# Reshaping a minibinder against a Kangiella DUF3703 protein

The surface this binder covers on the DUF3703 domain-containing protein from Kangiella is mostly helical, a stretch of aromatic and aliphatic side chains interspersed with arginines and lysines.

Target sequence: MTKLSLKEKYLEELEQGKQLFDNKDYFPAFYHFERAHILGQPHYFRHVRSHYWMLRVGIKKAQFREIVGQIIRIFGSVGSLFGQYPVGNTGGANVSPFKPMPIPEDLKPYLEQ

Starting binder, 90 residues: MELSEAQKKFATKLYTLMAFAKKEGDKESFFVFSLALKILKDDPDFSRRAIEVYSGVDNNENPYPEGEKFFKENPDFLKKLDEDFDFFDQ

Predicted starting complex, target first:
């Protein structure tokens, strides 16, 4: 039985990403924002916040594909309001926004609650 | 430029979401909703264009050669966008 709720695990991942971002460790920060995206997709504000930070990483690294993809995904996050989201999707521009993906094993207990 | 009824409802929803984010102190969501509203107003066909782009991403093809070219050719715009994000966090 996990000790953290889905919300608490999402916030843990988001905060870890933000701390790494502030330290300019953008690659590890993005990894944590991907995990936050997986956990946050069912909840509109959480989904939106994960994309906000992924966009910021793209901007800091001048990754033009990531920047454009994240802008589109910010608009697309409205799907969370209608229960339409691809479970397990990491949210990066190199992944289809419509593609379900395997949930990392350590995140499954939080999404199965 | 005239918005459709669906777009008007979405704009109304964005205003509500912005107010909610402001009340909760959620600066990130507030900024994102305001950006989405600006895009909707400046490009009323945005949802159609977004679907076209999403359809292109599935095959690792570049769905936005024009968008990527724009940012590559306009580094000052990207720098200003980065500064706006940093300023907003203050």
């Amino acid at each position: 039985m996990t000790k953290l709720s889905l919300k608490e695990k999402y916030l843990e991942e988001l905060e870890q990403g933000k701390q790494l971002f502030d330290n300019k460790d953008y690659f590890p920060a993005f990894y944590h924002f991907e995990r936050a995206h997986i956990l946050g997709q069912p909840h509109y504000f959480r989904h939106v916040r994960s994309h906000y930070w992924m966009l910021r990483v793209g901007i800091k690294k001048a990754q033009f594909r990531e920047i454009v993809g994240q802008i589109i995904r910010i608009f697309g996050s409205v799907g969370s309001l209608f229960g339409q989201y691809p479970v397990g999707n990491t949210g990066g521009a190199n992944v289809s926004p419509f593609k379900p993906m395997p949930i990392p094993e350590d995140l499954k207990p939080y999404l199965e609650q | 430029m005239e918005l459709s009824e669906a777009q008007k409802k979405f704009a109304t929803k964005l205003y509500t979401l912005m107010a909610f984010a402001k009340k909760e102190g959620d600066k990130e969501s507030f900024f994102v909703f305001s950006l989405a509203l600006k895009i909707l107003k400046d490009d009323p066909d945005f949802s159609r264009r977004a679907i076209e782009v999403y359809s292109g991403v599935d095959n690792n093809e570049n769905p936005y050669p024009e968008g990527e070219k724009f940012f590559k050719e306009n580094p000052d715009f990207l720098k200003k966008l980065d500064e706006d994000f940093d300023f907003f966090d203050q």

All structures and outcomes here come from a structural model, so they are plausible predictions that no experiment has checked. Each variant is built on and compared with the working design, the best so far, and its replacements carry forward only if it ranks better.

## A36L and N60L

Binder A36 lies in helix 2 and N60 in a loop; neither has assignable contacts, since the starting design cannot be placed reliably on the target. The variant ranks better and becomes the working design. L36 rests against target I74 and F75, while L60 finds no consistent partner. The larger nonpolar side chain at 36 probably provides a foothold, though the replacements are not tested separately.

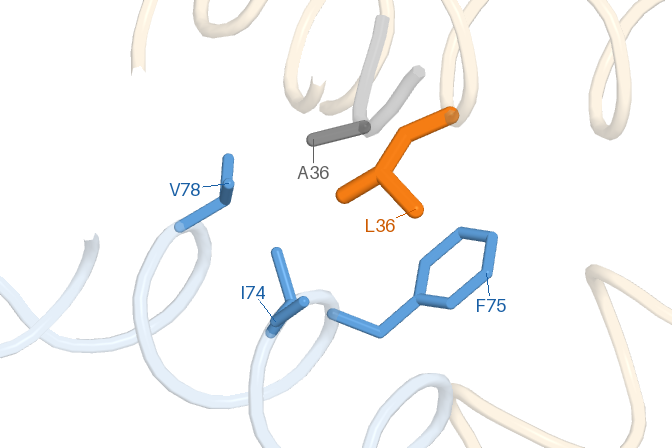
A36L beside target I74, F75 and V78, with the old side chain gray, the new one orange and target residues blue. Throughout, dashed lines are the polar contacts of just the one model drawn; the discussion ignores those that don't recur across predictions.

## F46Y and F85N

Binder F46, in helix 3, contacts target I71, and loop residue F85 covers target Y52, L55, R56 and I59. Predicted affinity is much lower. The model no longer settles on a binding mode, perhaps because both replacements bring polar groups to largely nonpolar contacts.

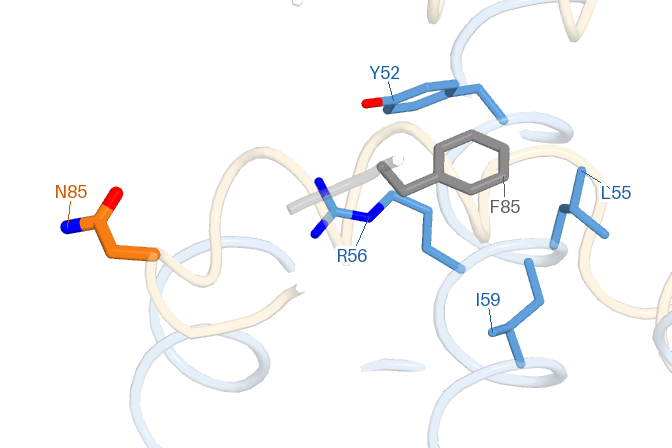
F85N near target Y52, L55, R56 and I59, with the variant superposed on the earlier pose.

## A21F and D89M

In helix 1, binder A21 grazes target F45. Loop residue D89 forms a salt bridge with target R56 but also sits near the like-charged target D22. The pair is disfavored by the calculation, and the placement becomes uncertain. Phenylalanine may crowd the target, and methionine gives up the salt bridge along with the repulsion.

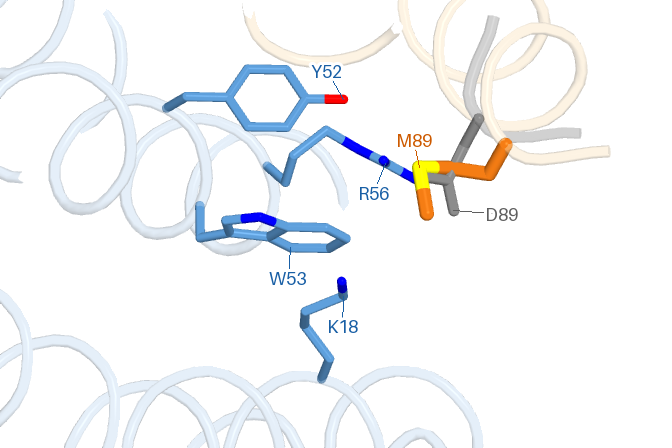
D89M with target K18, Y52, W53 and R56.

## K13R

Binder K13, in helix 1, leans on target V78. Arginine ranks worse, leaving no dependable pose. The charge is unchanged, so the broader guanidinium group may fit less well beside valine.

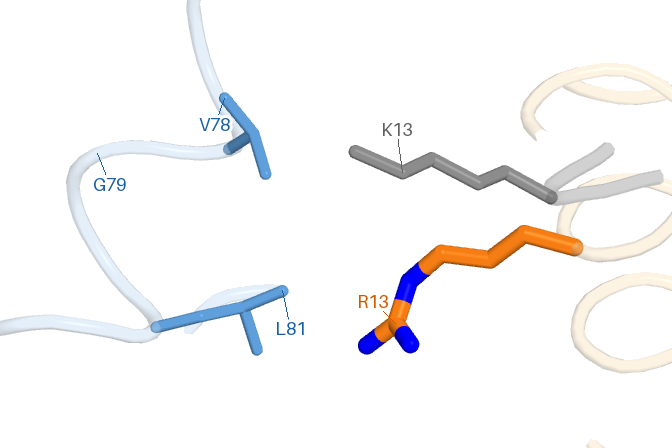
K13R with target V78, G79 and L81.

## F10L and F33I

Binder F10, in helix 1, touches target F75 and V78; F33, in helix 2, spans target Y44, F45, V48 and V78. These replacements are expected to reduce affinity, and the complex is no longer well defined. Smaller aliphatic groups probably cannot cover what the rings do.

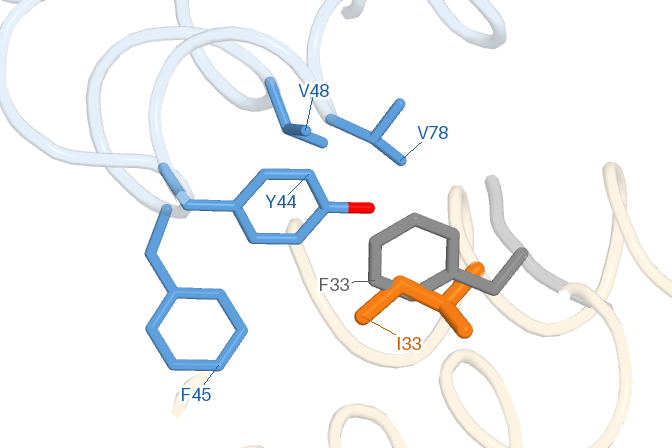
F33I among target Y44, F45, V48 and V78.

## F20R, L35F and F46Y

Binder F20 (helix 1) lies against target F45, L35 (helix 2) brushes target L55, and F46 meets target I71. The combination is computed to be unfavorable, with no reliable docking. F46Y is now shared by two such variants, which makes it suspect, but placing a charge where a ring was could also contribute.

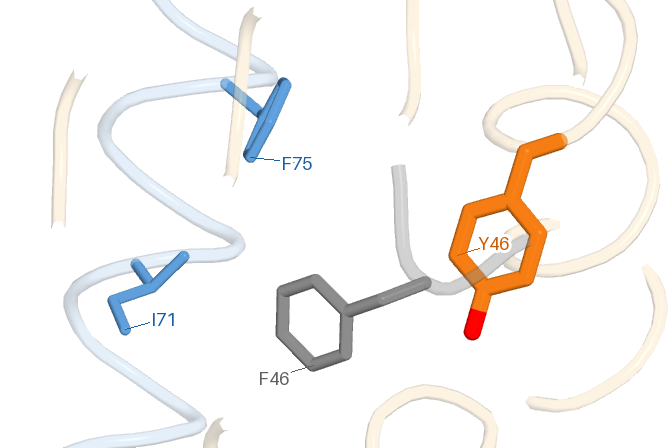
F46Y near target I71 and F75, with the variant overlaid on the earlier pose.

## F10Y and S29V

Binder F10 rests on target F75 and V78, and S29, in helix 2, on target F45. Predicted affinity is higher, and both replacements are kept. Y10 preserves the ring contacts and hydrogen-bonds to the backbone of target F75. V29 reaches target R49 as well as F45, and binder D26 gains a salt bridge to that arginine. Each plausibly adds to an existing contact without disturbing it.

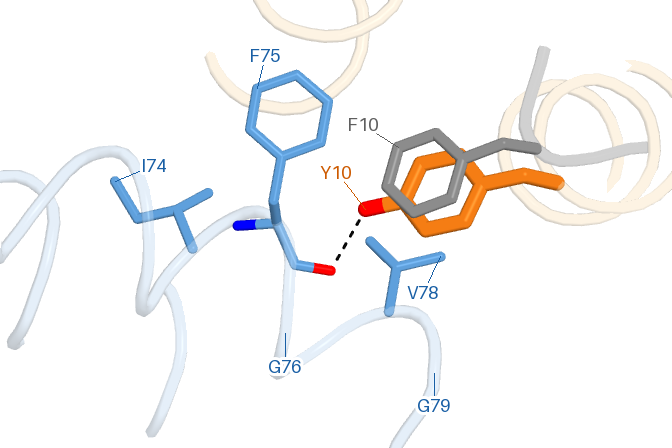
F10Y with target I74, F75, G76, V78 and G79.

## V57I, F85E and F88Y

All three binder positions are in loops: V57 and F88 lightly touch target F98 and Y52, respectively, and F85 lies across target L55, R56 and I59. The variant ranks worse. I57 and Y88 remain marginal, E85 merely skims target R56, and binder E61 and E68 lose target R65. The acid apparently gains little from the nearby arginine to offset the lost packing.

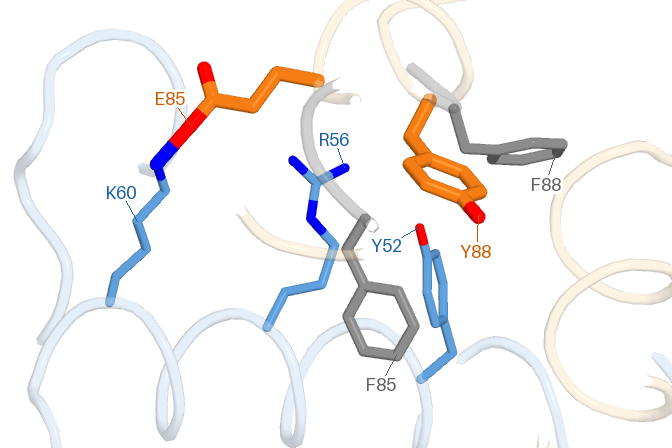
F85E and F88Y near target Y52, R56 and K60, with the old binder superposed on the new pose.

## D82E

Binder D82, in helix 5, contacts target I59 and pairs with target K60. The ranking is essentially unchanged, so aspartate stays. Glutamate makes the same contacts, suggesting that the flexible lysine accommodates either length.

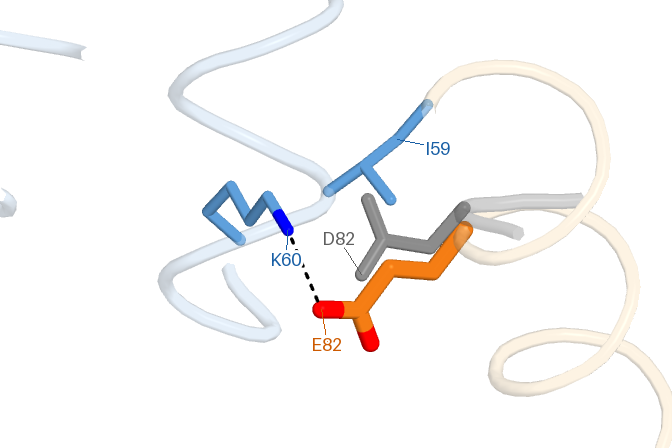
D82E beside target I59 and K60.

## F33Y and L36M

Binder F33 now touches target Y44, V48 and V78, and L36 sits on target I74 and F75. The calculation favors this variant, which becomes the working design. Y33 exchanges target Y44 for F45, M36 keeps leucine's partners, and binder F71 gains target I71. Flexible methionine may settle more easily, but these modest shifts do not clearly explain the gain.

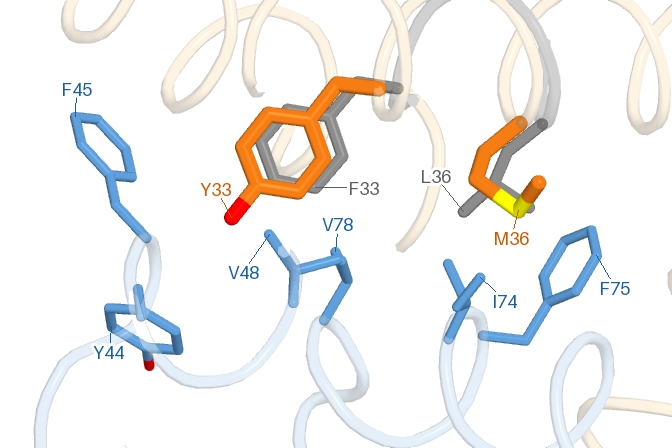
F33Y and L36M with target Y44, F45, V48, I74, F75 and V78.

## D43A

Binder D43, in the loop between helices 2 and 3, has no lasting contact with the target. Alanine is expected to enhance affinity and is carried forward. It has no partner either, yet binder I39, L40 and F46 gain target I71, F75 and I72, respectively, while binder Y54 and E68 shed some contacts. The effect is probably indirect, with the altered loop letting the flanking helices seat better.

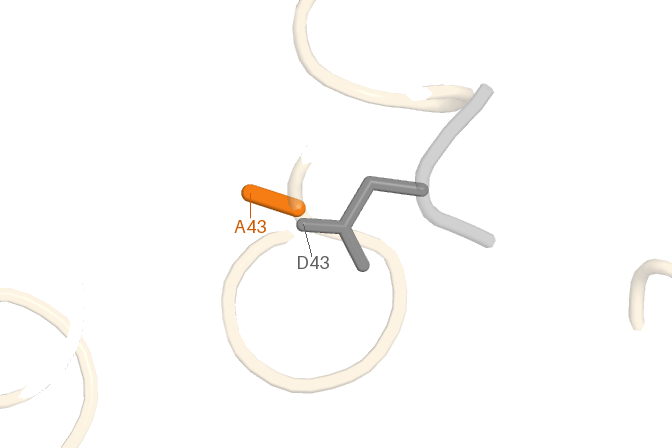
D43A, with no target residue near enough to draw.

## F46W and L60I

Binder F46 nestles among target V68, I71 and I72, while L60 grazes target S96 and F98. Predicted affinity is lower. W46 loses target I72, I60 has no stable contact, and binder A50 leaves target F75. Together with the tyrosine variants, this suggests little room for anything larger than phenylalanine at 46.

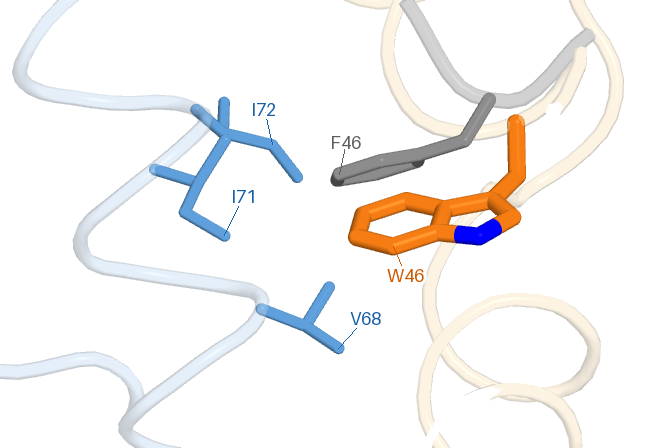
F46W against target V68, I71 and I72.

## Y54L and E68R

Binder Y54, in helix 3, reaches target I72, G76, P97 and F98; E68, in helix 4, skims target F64, R65 and V68. This pair is computed to be unfavorable. L54 touches target I72, F75 and G76 but falls short of the P97–F98 loop, and R68 contacts only target F64. The shorter reach may be costly, as may a positive charge near target R65.

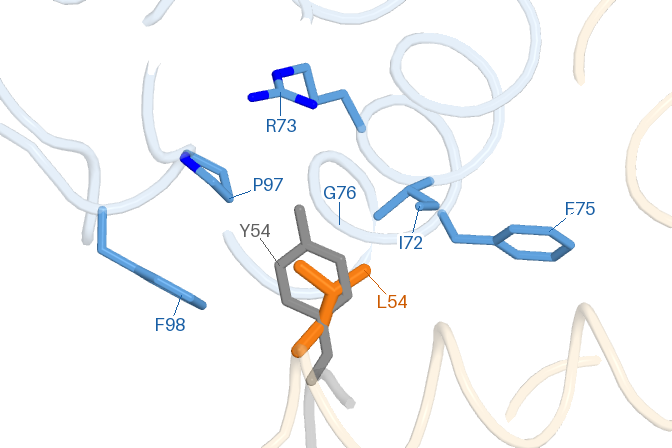
Y54L with target I72, R73, F75, G76, P97 and F98.

## Y33F, L40I and F85P

Binder Y33 lies on target F45, V48 and V78, L40 (helix 2) on target F75, and F85 on target Y52, L55, R56 and I59. The variant ranks better, and all three are adopted. F33 trades target V78 for Y44, I40 retains target F75, and P85 makes no persistent contact. The contacts do not account for the improvement. Proline might stiffen the loop, but in any case the ring at 85 is dispensable here.

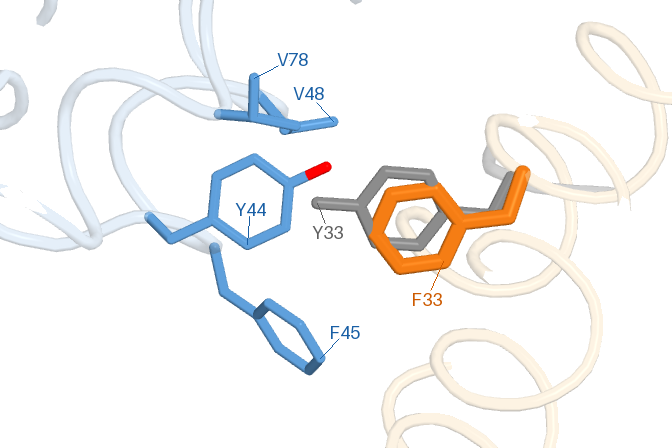
Y33F among target Y44, F45, V48 and V78.

## D26F, S47D and Y54K

Binder D26, in a loop, pairs with target R49, and S47, in helix 3, touches target F75. Y54 hydrogen-bonds to the backbone of target I72 and contacts target I72, F75, G76, P97 and F98. The calculation strongly disfavors the combination, and no convincing pose remains. Removing a salt bridge and putting charges against nonpolar surface could each contribute.

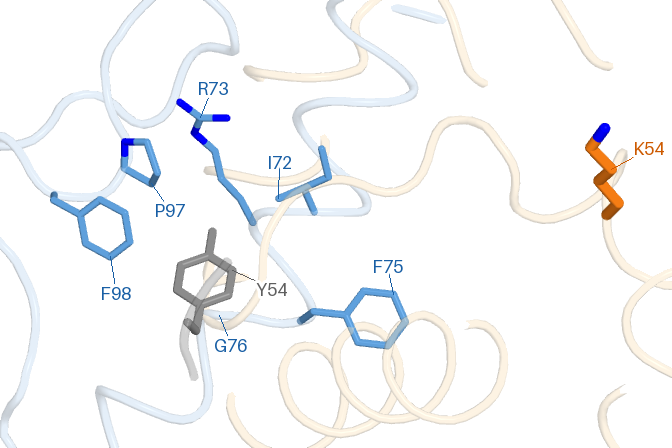
Y54K near target I72, R73, F75, G76, P97 and F98, with the variant placed on the earlier pose.

## I51A and P85N

Binder I51, in helix 3, presses on target F75, whereas P85 has no regular partner. The replacements are expected to reduce affinity. Neither new residue holds a contact, and binder Y54 loses its hydrogen bond. Alanine probably leaves target F75 less covered, and asparagine may loosen the loop.

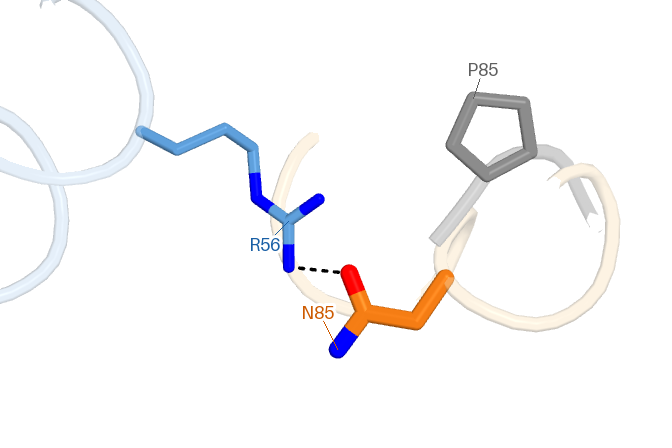
P85N near target R56, with the old binder overlaid on the new pose.

## Y64W and P85W

Binder Y64, in helix 4, lies along target R65, V68, G69 and I72; P85 remains clear of the target. The variant ranks worse. W64 keeps only target R65 and V68, although W85 picks up target Y52, L55 and R56, and binder D86 forms salt bridges with target R56 and K60. A poorer fit at 64, or the loss of proline, may outweigh those additions.

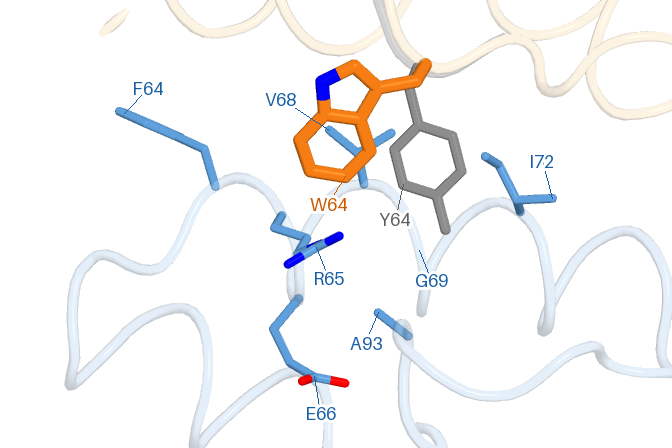
Y64W with target F64, R65, E66, V68, G69, I72 and A93.

## V29S and P63F

Binder V29 contacts target F45 and R49, and P63, in helix 4, target I72. Predicted affinity falls. F63 adds target V68, but S29 lets go of target R49, and binder D26 loses its salt bridge. That bridge arrived with valine and leaves with it, suggesting that V29 helps position the arginine, though neither variant isolates the effect.

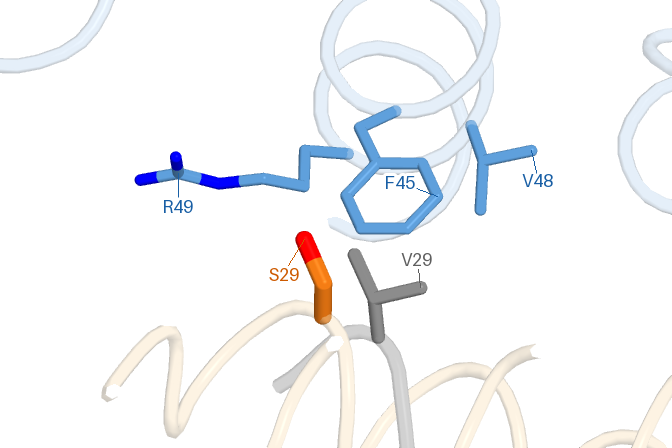
V29S beside target F45, V48 and R49.

## A21L

Binder A21 sits against target F45. Leucine is disfavored by the calculation. It touches the same ring and nothing new, while binder M36 loses target I71. As with phenylalanine earlier, extra bulk here probably nudges the binder out of position.

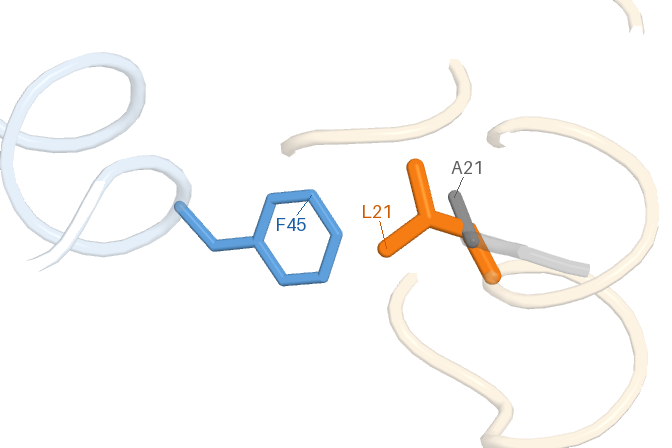
A21L against target F45.

## What this target wants from a binder

The best design carries F10Y, S29V, A36M, L40I, D43A, N60L and F85P. It ranks far better than the start and has a confidently predicted interface.

Final sequence: MELSEAQKKYATKLYTLMAFAKKEGDKEVFFVFSLMLKIIKDAPDFSRRAIEVYSGVDNLENPYPEGEKFFKENPDFLKKLDEDPDFFDQ

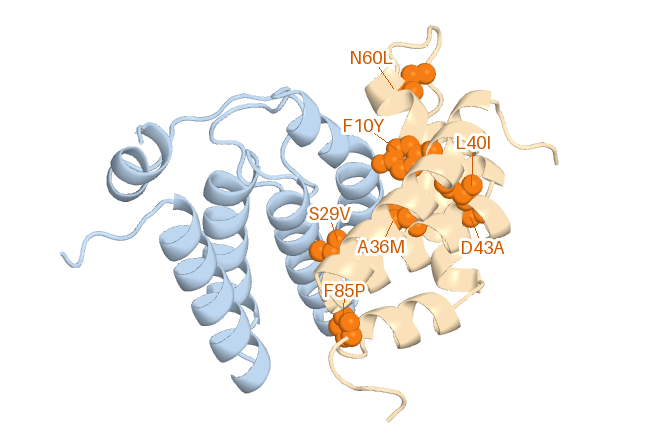
The final complex, with the target pale blue, the binder pale orange and side chains that differ from the start as orange spheres.

The predictions favor close nonpolar coverage of target V68, I71, I72, I74 and F75, supplied by binder M36, I39, I40, F46, A50 and I51. Binder tyrosines at 10 and 54 combine ring packing with hydrogen bonds to the target backbone, and Y64 lies along the same target helix. Around target Y44, F45 and V48, the preferred binder residues are an aromatic at 33, valine at 29 and a small alanine at 21.

Acids suit the basic rim: binder D26 and E28 pair with target R49, E28 also with target K18, and either aspartate or glutamate at 82 with target K60. Away from direct contact, the calculation prefers alanine to aspartate at binder position 43, and the best combination has proline at 85.

The predictions argue against enlarging binder positions 21, 46 or 64, putting arginine at 13, replacing the rings at 10, 33 or 54 with aliphatic groups, and placing charges on the nonpolar core. Most of these preferences rest on combined replacements, so they are less certain than those from K13R, A21L, D43A and D82E, each tested alone.